The target is a DUF4258 domain-containing protein from unclassified Elusimicrobiota.

Target sequence: MVVTYTKHCEIRIKQRNLKKSYIEQTVLKPDKTIDSFGKRKLAQKKLFDKTLEVVFIQENNDFIIITAYWLTEVKE

Starting nanobody, numbered sequentially rather than by an antibody scheme: QVQLQESGGGLVQAGGSLRLSCAASGRTISSLNIGWFRQAPGKEREFVAAVRVSSGRTYYADSVKGRFTISRDNAKNTVFLQMNSLKPEDTAVYYCAGQDGYYPLSIDDLYDYWGKGTQVTVSS

Co-folded model of the target and the binder:
């Protein structure tokens, strides 16, 4: 099992003060997983007092991380 | 599968206004979220404003709230960004972007369709 980050995703993770460990906990042991457009899936996990959402593609037990953000901090 | 083309950029004096257009082809915008992002030289691309076209719900970056208004015209398959009270800090290339799915509107990573950009220059 391999978790892969794009260069763009790594830049965004740093900008958002996220740790790869949070993202990996979320995709491996999510509280909730949602299928989305295309091959994308969303995993959500409560960490501390916030919810992390990770958008990823899963192929053959490998994970390609598209992006991640604290869902409670991105309002519509 | 969808092409976006921005127009309406140009040179304007501080305090002035511009209206940007984002014309879509290939698909109707009714099922898309449409966002505006901008990038100044030497800076990272940043979120400006977006609309969830199906509901009309809008979201704005704090730096533009009260000055910019996003709107849509489904008959013309076009989204507009009305930019009022322009400041030199608004100088950037403005990009229109499209997003399938129900995601947060401000996350540029989640937009799959991008225009080529239109230059906005605000002189002091």
């Amino acid at each position: 099992m391999v978790v892969t980050y794009t260069k763009h995703c790594e830049i965004r993770i740093k900008q958002r003060n996220l740790k790869k460990s949070y993202i990996e906990q979320t995709v491996l042991k999510p509280d909730k997983t949602i299928d989305s457009f295309g091959k994308r899936k969303l995993a959500q996990k409560k960490l501390f007092d916030k919810t992390l959402e990770v958008v990823f593609i899963q192929e053959n037990n490998d994970f390609i991380i598209i992006t991640a953000y604290w869902l409670t901090e991105v309002k519509e | 599968q969808v092409q976006l083309q921005e127009s309406g950029g140009g040179l304007v004096q501080a305090g002035g206004s511009l209206r940007l257009s984002c014309a879509a082809s290939g698909r109707t915008i009714s099922s898309l979220n449409i966002g505006w992002f901008r990038q100044a030289p030497g800076k990272e691309r940043e979120f400006v404003a977006a609309v969830r076209v199906s509901s009309g719900r809008t979201y704005y970056a704090d730096s533009v709230k009260g000055r910019f208004t996003i709107s849509r015209d489904n008959a013309k398959n076009t989204v507009f960004l009305q930019m009022n009270s322009l400041k030199p800090e608004d100088t950037a290339v403005y990009y229109c972007a499209g997003q399938d799915g129900y995601y947060p509107l401000s996350i540029d990573d989640l937009y799959d369709y991008w225009g080529k950009g239109t230059q906005v220059t605000v002189s002091s």

All structures here are models, and every effect on binding is predicted by scoring them rather than measured.

## Step 1: I107R and D109S

Both substitutions fall in the binder's CDR3. I107 rests against target R16, Y69 and V74, while D109 hydrogen-bonds to target H8 and T67 and forms salt bridges with R12 and R16.

Predicted affinity falls, and the starting design remains the current lead. The variant cannot be placed reliably on the target. Adding a positive charge and removing a negative one beside two target arginines is plausibly unfavorable, though the two effects cannot be separated.

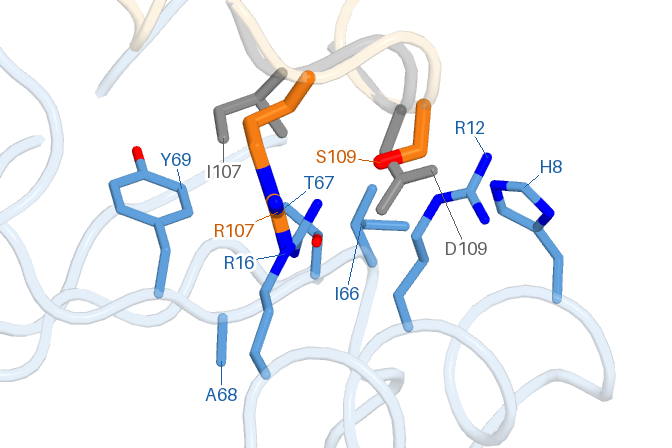
I107R and D109S overlaid on the earlier pose near target H8, R12, R16 and Y69, with old side chains gray, new ones orange and target residues blue. Here and below, any dashes link polar atoms that lie close in one sampled model; some don't hold up in repeat predictions, and the text doesn't count them.

## Step 2: Y103F and P104R

In CDR3, Y103 hydrogen-bonds to target S36 and touches L42. P104 lies against target Y69 and V74.

This pair is superior by the score and becomes the current lead. F103 gives up the hydrogen bond but packs against target S36, F37, R40 and L42. R104 keeps proline's contacts, reaches target L71 and E76, and forms a salt bridge with E53. Binder S106 also gains hydrogen bonds to target E76. Arginine seems well suited here, offering a long aliphatic stem and a charged tip, but either substitution could contribute.

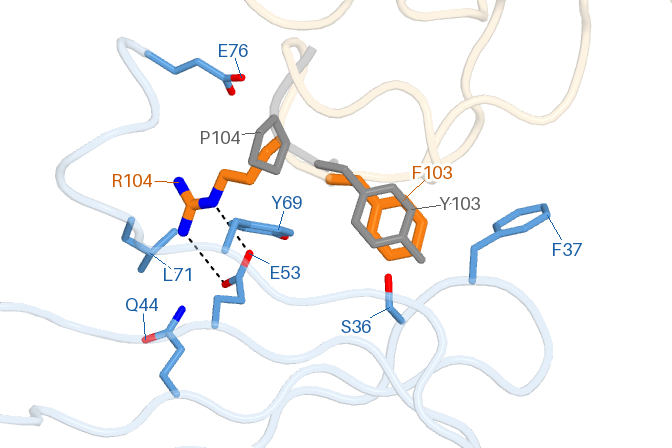
Y103F and P104R with target S36, F37, E53, Y69 and L71.

## Step 3: D109A

Binder D109, which now hydrogen-bonds to target H8 and T67 and pairs with R12, is shortened to alanine.

Predicted affinity is essentially unchanged, and the current lead keeps its aspartate. A109 still touches target T67, and its backbone hydrogen-bonds to R40. In the binder's framework, E44 gains contact with target I11 and R45 a backbone hydrogen bond to R12. These gains may offset the loss, or the carboxylate may simply matter less than its contacts suggest.

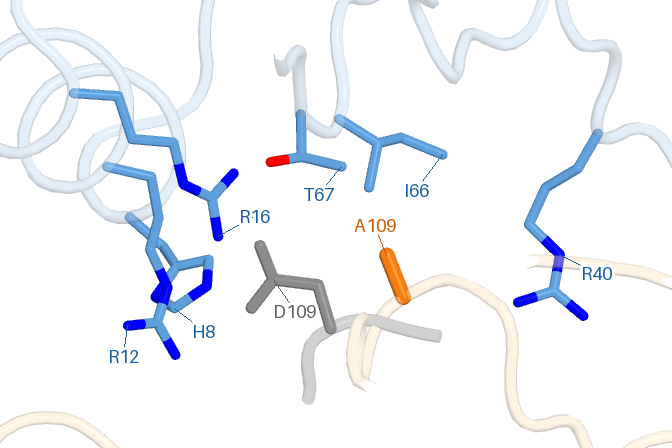
D109A with target H8, R12, R40 and T67.

## Step 4: L105K and D108E

In CDR3, L105 touches target E76 and hydrogen-bonds to it through the backbone. D108 forms a salt bridge with target R12.

Predicted affinity rises, and both substitutions are carried forward. K105 lies against target V74. E108 preserves the salt bridge and adds packing and a hydrogen bond with target H8, probably because glutamate reaches one methylene farther. Elsewhere, binder Y102 meets target I34, while binder D62 loses a salt bridge with target K75. The gain belongs to the pair as a whole.

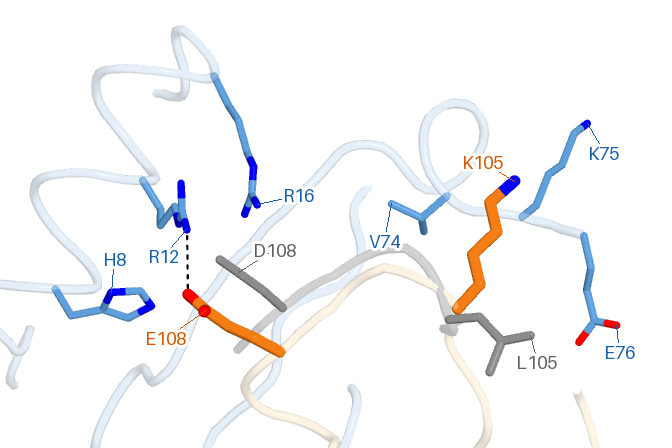
L105K and D108E with target H8, R12, V74 and E76.

## Step 5: I107L and L110F

Two aliphatic CDR3 residues change: I107, which contacts target Y69 and V74, and L110, which contacts target L42 and V55.

The variant is far inferior by the score and is set aside. No dependable binding pose emerges. Both replacements are hydrophobic, so shape is the likelier problem: leucine branches differently from isoleucine, and phenylalanine needs more room than leucine.

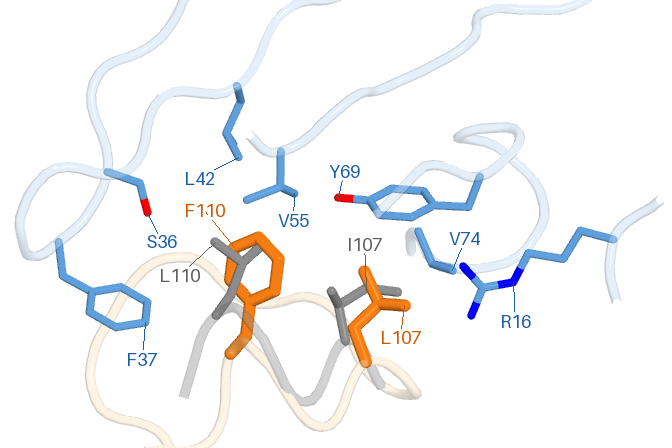
I107L and L110F with target L42, V55, Y69 and V74.

## Step 6: L110H

Binder L110, seated on the target strand residues L42 and V55, is replaced by histidine.

Predicted affinity drops sharply, so the current lead stands. H110 retains target L42 and gains packing and a hydrogen bond with Y69, but leaves V55. The framework contacts with target I11 and R12 also disappear, although new polar contacts form elsewhere. This single substitution suggests that a polar ring cannot replace leucine's fit on the nonpolar patch, even when it finds a hydrogen bond.

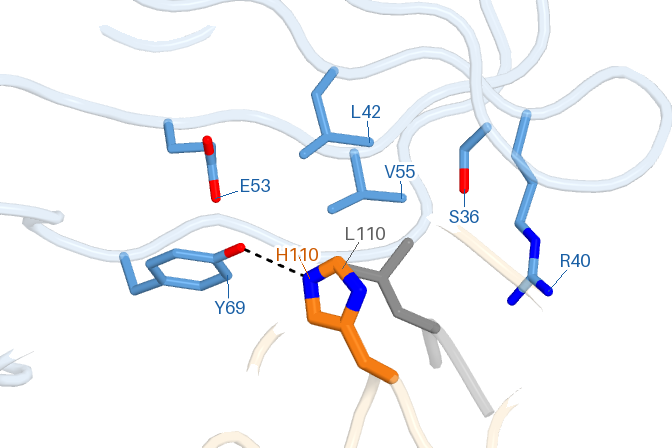
L110H with target L42, V55 and Y69.

## Step 7: I107Q and E108T

Binder I107 packs against target Y69 and V74. Its neighbor E108 hydrogen-bonds to target H8 and pairs with R12.

By the score the result is much inferior, and neither substitution is kept. The model finds no convincing placement. Glutamine puts an amide on a largely nonpolar surface, and threonine lacks glutamate's charge and reach, so either could be responsible.

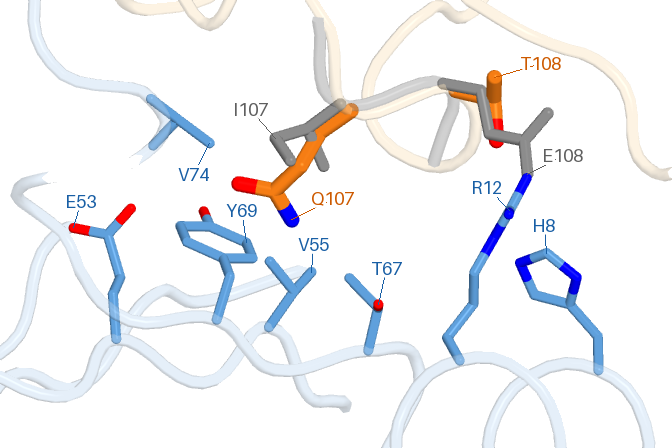
I107Q and E108T overlaid on the earlier pose near target H8, R12, Y69 and V74.

## Step 8: Y59H

In the binder's CDR2, Y59 lies against target E76 and hydrogen-bonds to it.

The histidine variant is superior by the score and takes over as the current lead. H59 still touches target E76, though without the hydrogen bond in this model. Binder R57 now contacts E76 too, and binder K105 forms a backbone-to-backbone hydrogen bond with target V74, while binder D100 and Y102 lose contacts with target F37 and S36. The smaller ring may let the target's C-terminal tail settle closer.

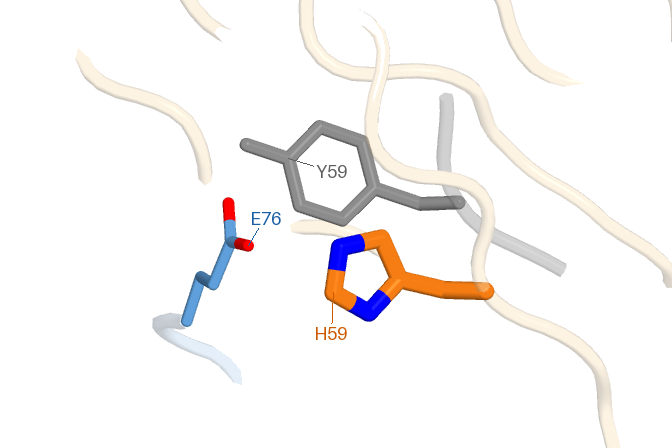
Y59H beside target E76.

## Step 9: S55K, I107M and Y111I

Binder S55 in CDR2 only grazes target E76, as Y111 in CDR3 does target F37. I107 remains against target Y69 and V74.

Predicted affinity falls steeply, leaving the current lead in place. The complex has no trustworthy pose. Suspicion falls on the long, flexible methionine, since it replaces the only firm contact of the three, but the other substitutions could disturb their loops.

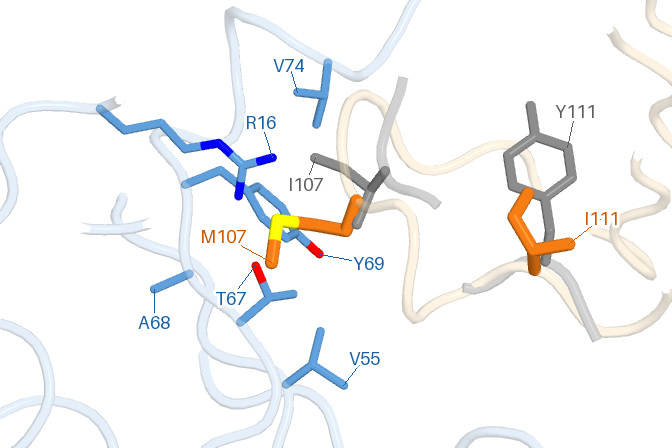
I107M and Y111I overlaid on the earlier pose near target V55, Y69 and V74.

## Step 10: I29F, Y102T and I107V

Binder I29 in CDR1 has no stable contact with the target. In CDR3, Y102 touches target I34, and I107 touches target Y69 and V74.

Predicted affinity rises, and all three substitutions join the current lead. F29 likewise makes no lasting contact, T102 merely brushes target I34, and V107 keeps both partners. These contacts do not explain the gain. Valine does share isoleucine's branching at the beta carbon, which arginine, leucine, glutamine and methionine lack, so that compact shape may be what position 107 needs.

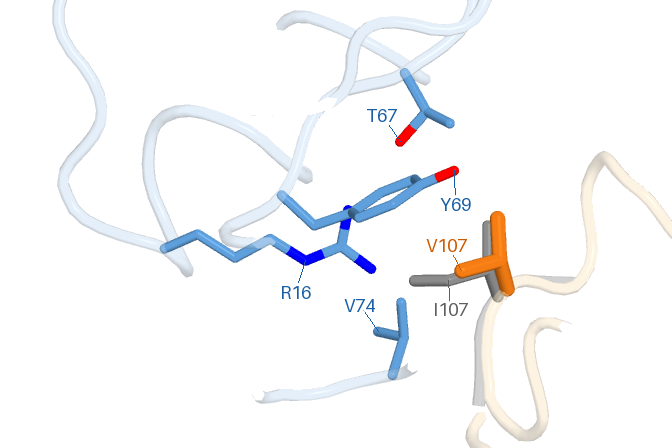
I107V with target R16, T67, Y69 and V74.

## Step 11: R104L and K105L

Binder R104 pairs with target E53 and lies along L71 and V74. K105 packs against target V74 and shares a backbone hydrogen bond with it.

The double substitution is far inferior by the score and is dropped. Its placement on the target is uncertain. Position 105 held leucine in earlier designs with a defined interface, so loss of the R104 salt bridge is the likelier cause. Removing two positive charges near the target's acidic tail may add to the cost.

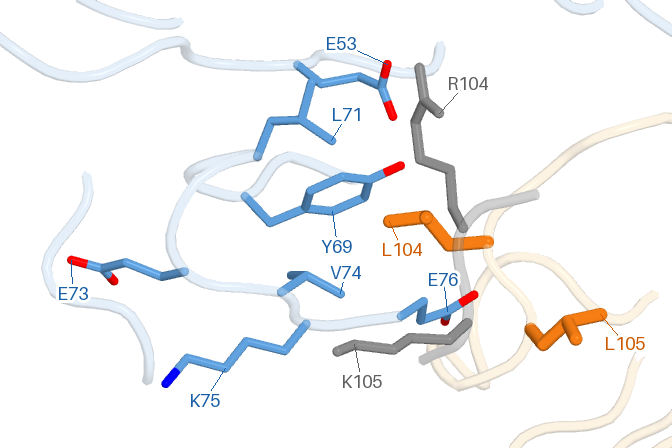
R104L and K105L with target E53, L71, V74 and E76.

## Step 12: F103H, S106V and L110F

In the current lead's CDR3, F103 now lies against target E76, and S106 lightly touches target E73 and V74. L110 sits on target L42 and V55.

A large fall in predicted affinity follows, and the current lead is retained. No reliable pose is found. L110F recurs from step 5 with a similar result, which points toward a poorly fitting ring at 110 without clearing the other two substitutions.

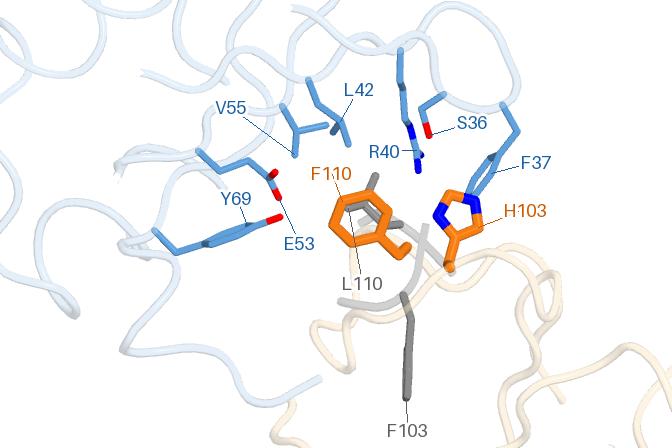
F103H and L110F with target F37, L42, V55 and Y69.

## Step 13: F103L, K105R and L110T

These substitutions replace binder F103 against target E76, binder K105 against target V74, and binder L110 against target L42 and V55.

The score places the variant far below the current lead, which stays. L103 moves to target L42, and R105 gains a salt bridge with target E76, but binder R57 and H59 lose interactions with that glutamate. T110 scarcely reaches target R40 and V55. Threonine is probably too short and polar to cover leucine's patch, and the new salt bridge does not rescue the combination.

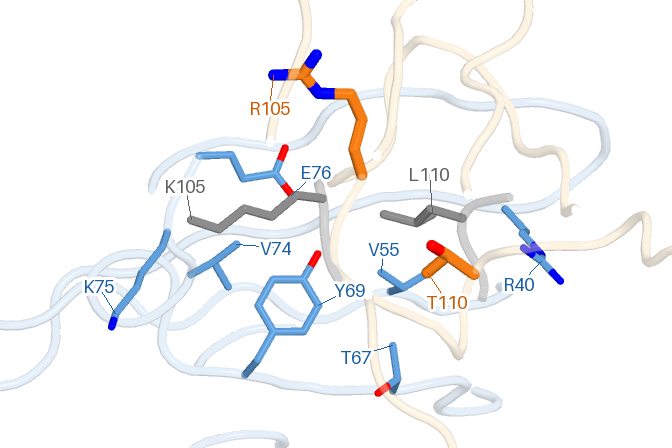
K105R and L110T with target R40, V55, V74 and E76.

## Step 14: R52Y and L110Y

Binder R52 in CDR2 forms a salt bridge with target E76, while binder L110 packs on target L42 and V55.

Predicted affinity falls heavily, and neither tyrosine is adopted. The model cannot settle on a pose. One substitution removes a charge pair and the other again puts a ring at 110, so both are plausible causes.

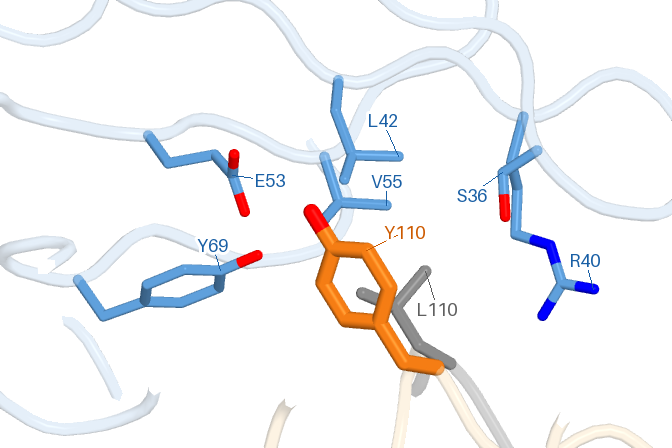
L110Y overlaid on the earlier pose near target L42, V55 and Y69.

## Step 15: Q99S

Binder Q99, near the start of CDR3, makes no consistent contact with the target.

Serine proves superior by the score, giving a new current lead. S99 has no stable target contact either, but binder T102 now packs against target L42. The effect is presumably indirect, perhaps because a smaller residue at the loop's base lets CDR3 adjust.

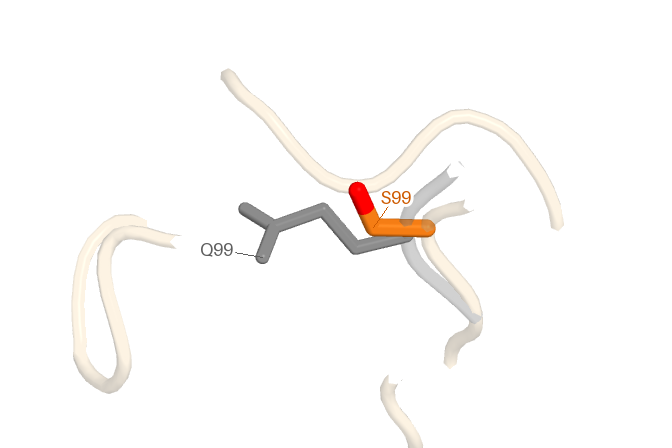
Q99S, with no target residue close enough to be drawn.

## Step 16: E108D

Binder E108, which touches target H8 and pairs with R12, reverts to aspartate.

Predicted affinity holds about level, and the current lead keeps glutamate. D108 retains the salt bridge but loses the H8 contact. Charge therefore seems to matter more than length here, which cautions against crediting the gain in step 4 to glutamate's reach.

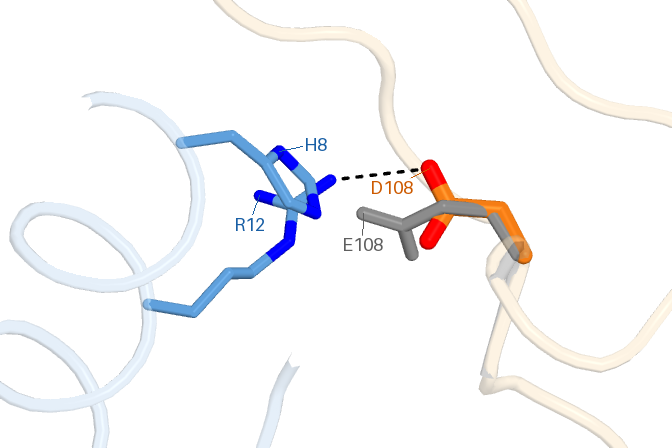
E108D with target H8 and R12.

## Step 17: F103K and R104I

Binder F103 rests against target E76. R104 pairs with target E53 and packs on L71 and V74.

This variant is greatly inferior by the score and is not carried forward. It yields no credible pose. As in step 11, an aliphatic residue at 104 cannot pair with target E53, and a lysine next door apparently does not compensate, though losing phenylalanine may also hurt.

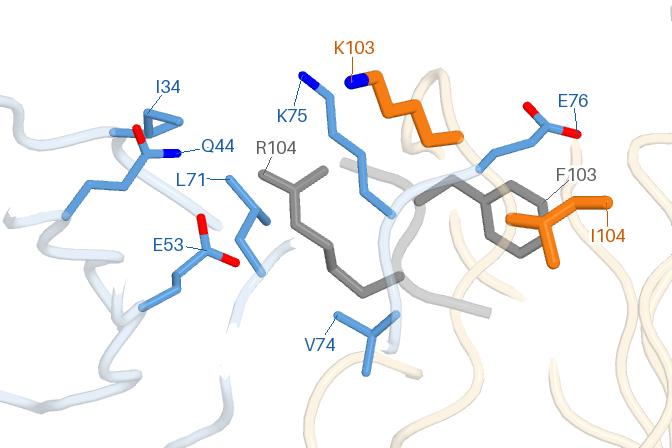
F103K and R104I overlaid on the earlier pose near target E53, L71, V74 and E76.

## The resulting design

The best design comes from step 15 and carries I29F, Y59H, Q99S, Y102T, Y103F, P104R, L105K, I107V and D108E. Its predicted affinity is far above that of the start, and its interface is modelled with confidence.

Final sequence: QVQLQESGGGLVQAGGSLRLSCAASGRTFSSLNIGWFRQAPGKEREFVAAVRVSSGRTHYADSVKGRFTISRDNAKNTVFLQMNSLKPEDTAVYYCAGSDGTFRKSVEDLYDYWGKGTQVTVSS

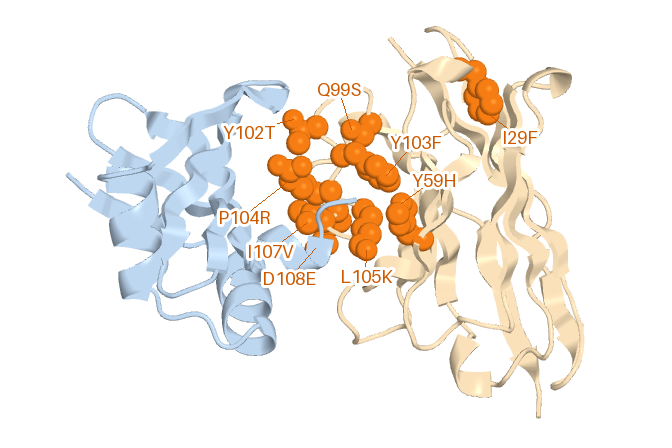
The final complex, with the target pale blue, the binder pale orange and side chains that differ from the start as orange spheres.

The predictions favor a CDR3 with closely fitted aliphatic residues flanked by matching charges. Binder position 110 prefers leucine against target L42 and V55, and position 107 prefers valine or isoleucine against target Y69 and V74. Arginine at 104 pairs with target E53 while packing on L71 and V74, and either acidic residue at 108 serves target R12. Binder D109 makes many contacts, yet alanine does about as well.

At the target's tail, the favored arrangement has binder R52, R57, H59 and F103 around E76, with binder K105 bonded to the backbone of target V74. Serine at binder position 99 appears to help indirectly.

The models argue against rings or small polar residues at 110, side chains without beta branching at 107, and aliphatic replacements for R104. Of these, only histidine at 110 is tested alone, so the other warnings rest on patterns across combined substitutions.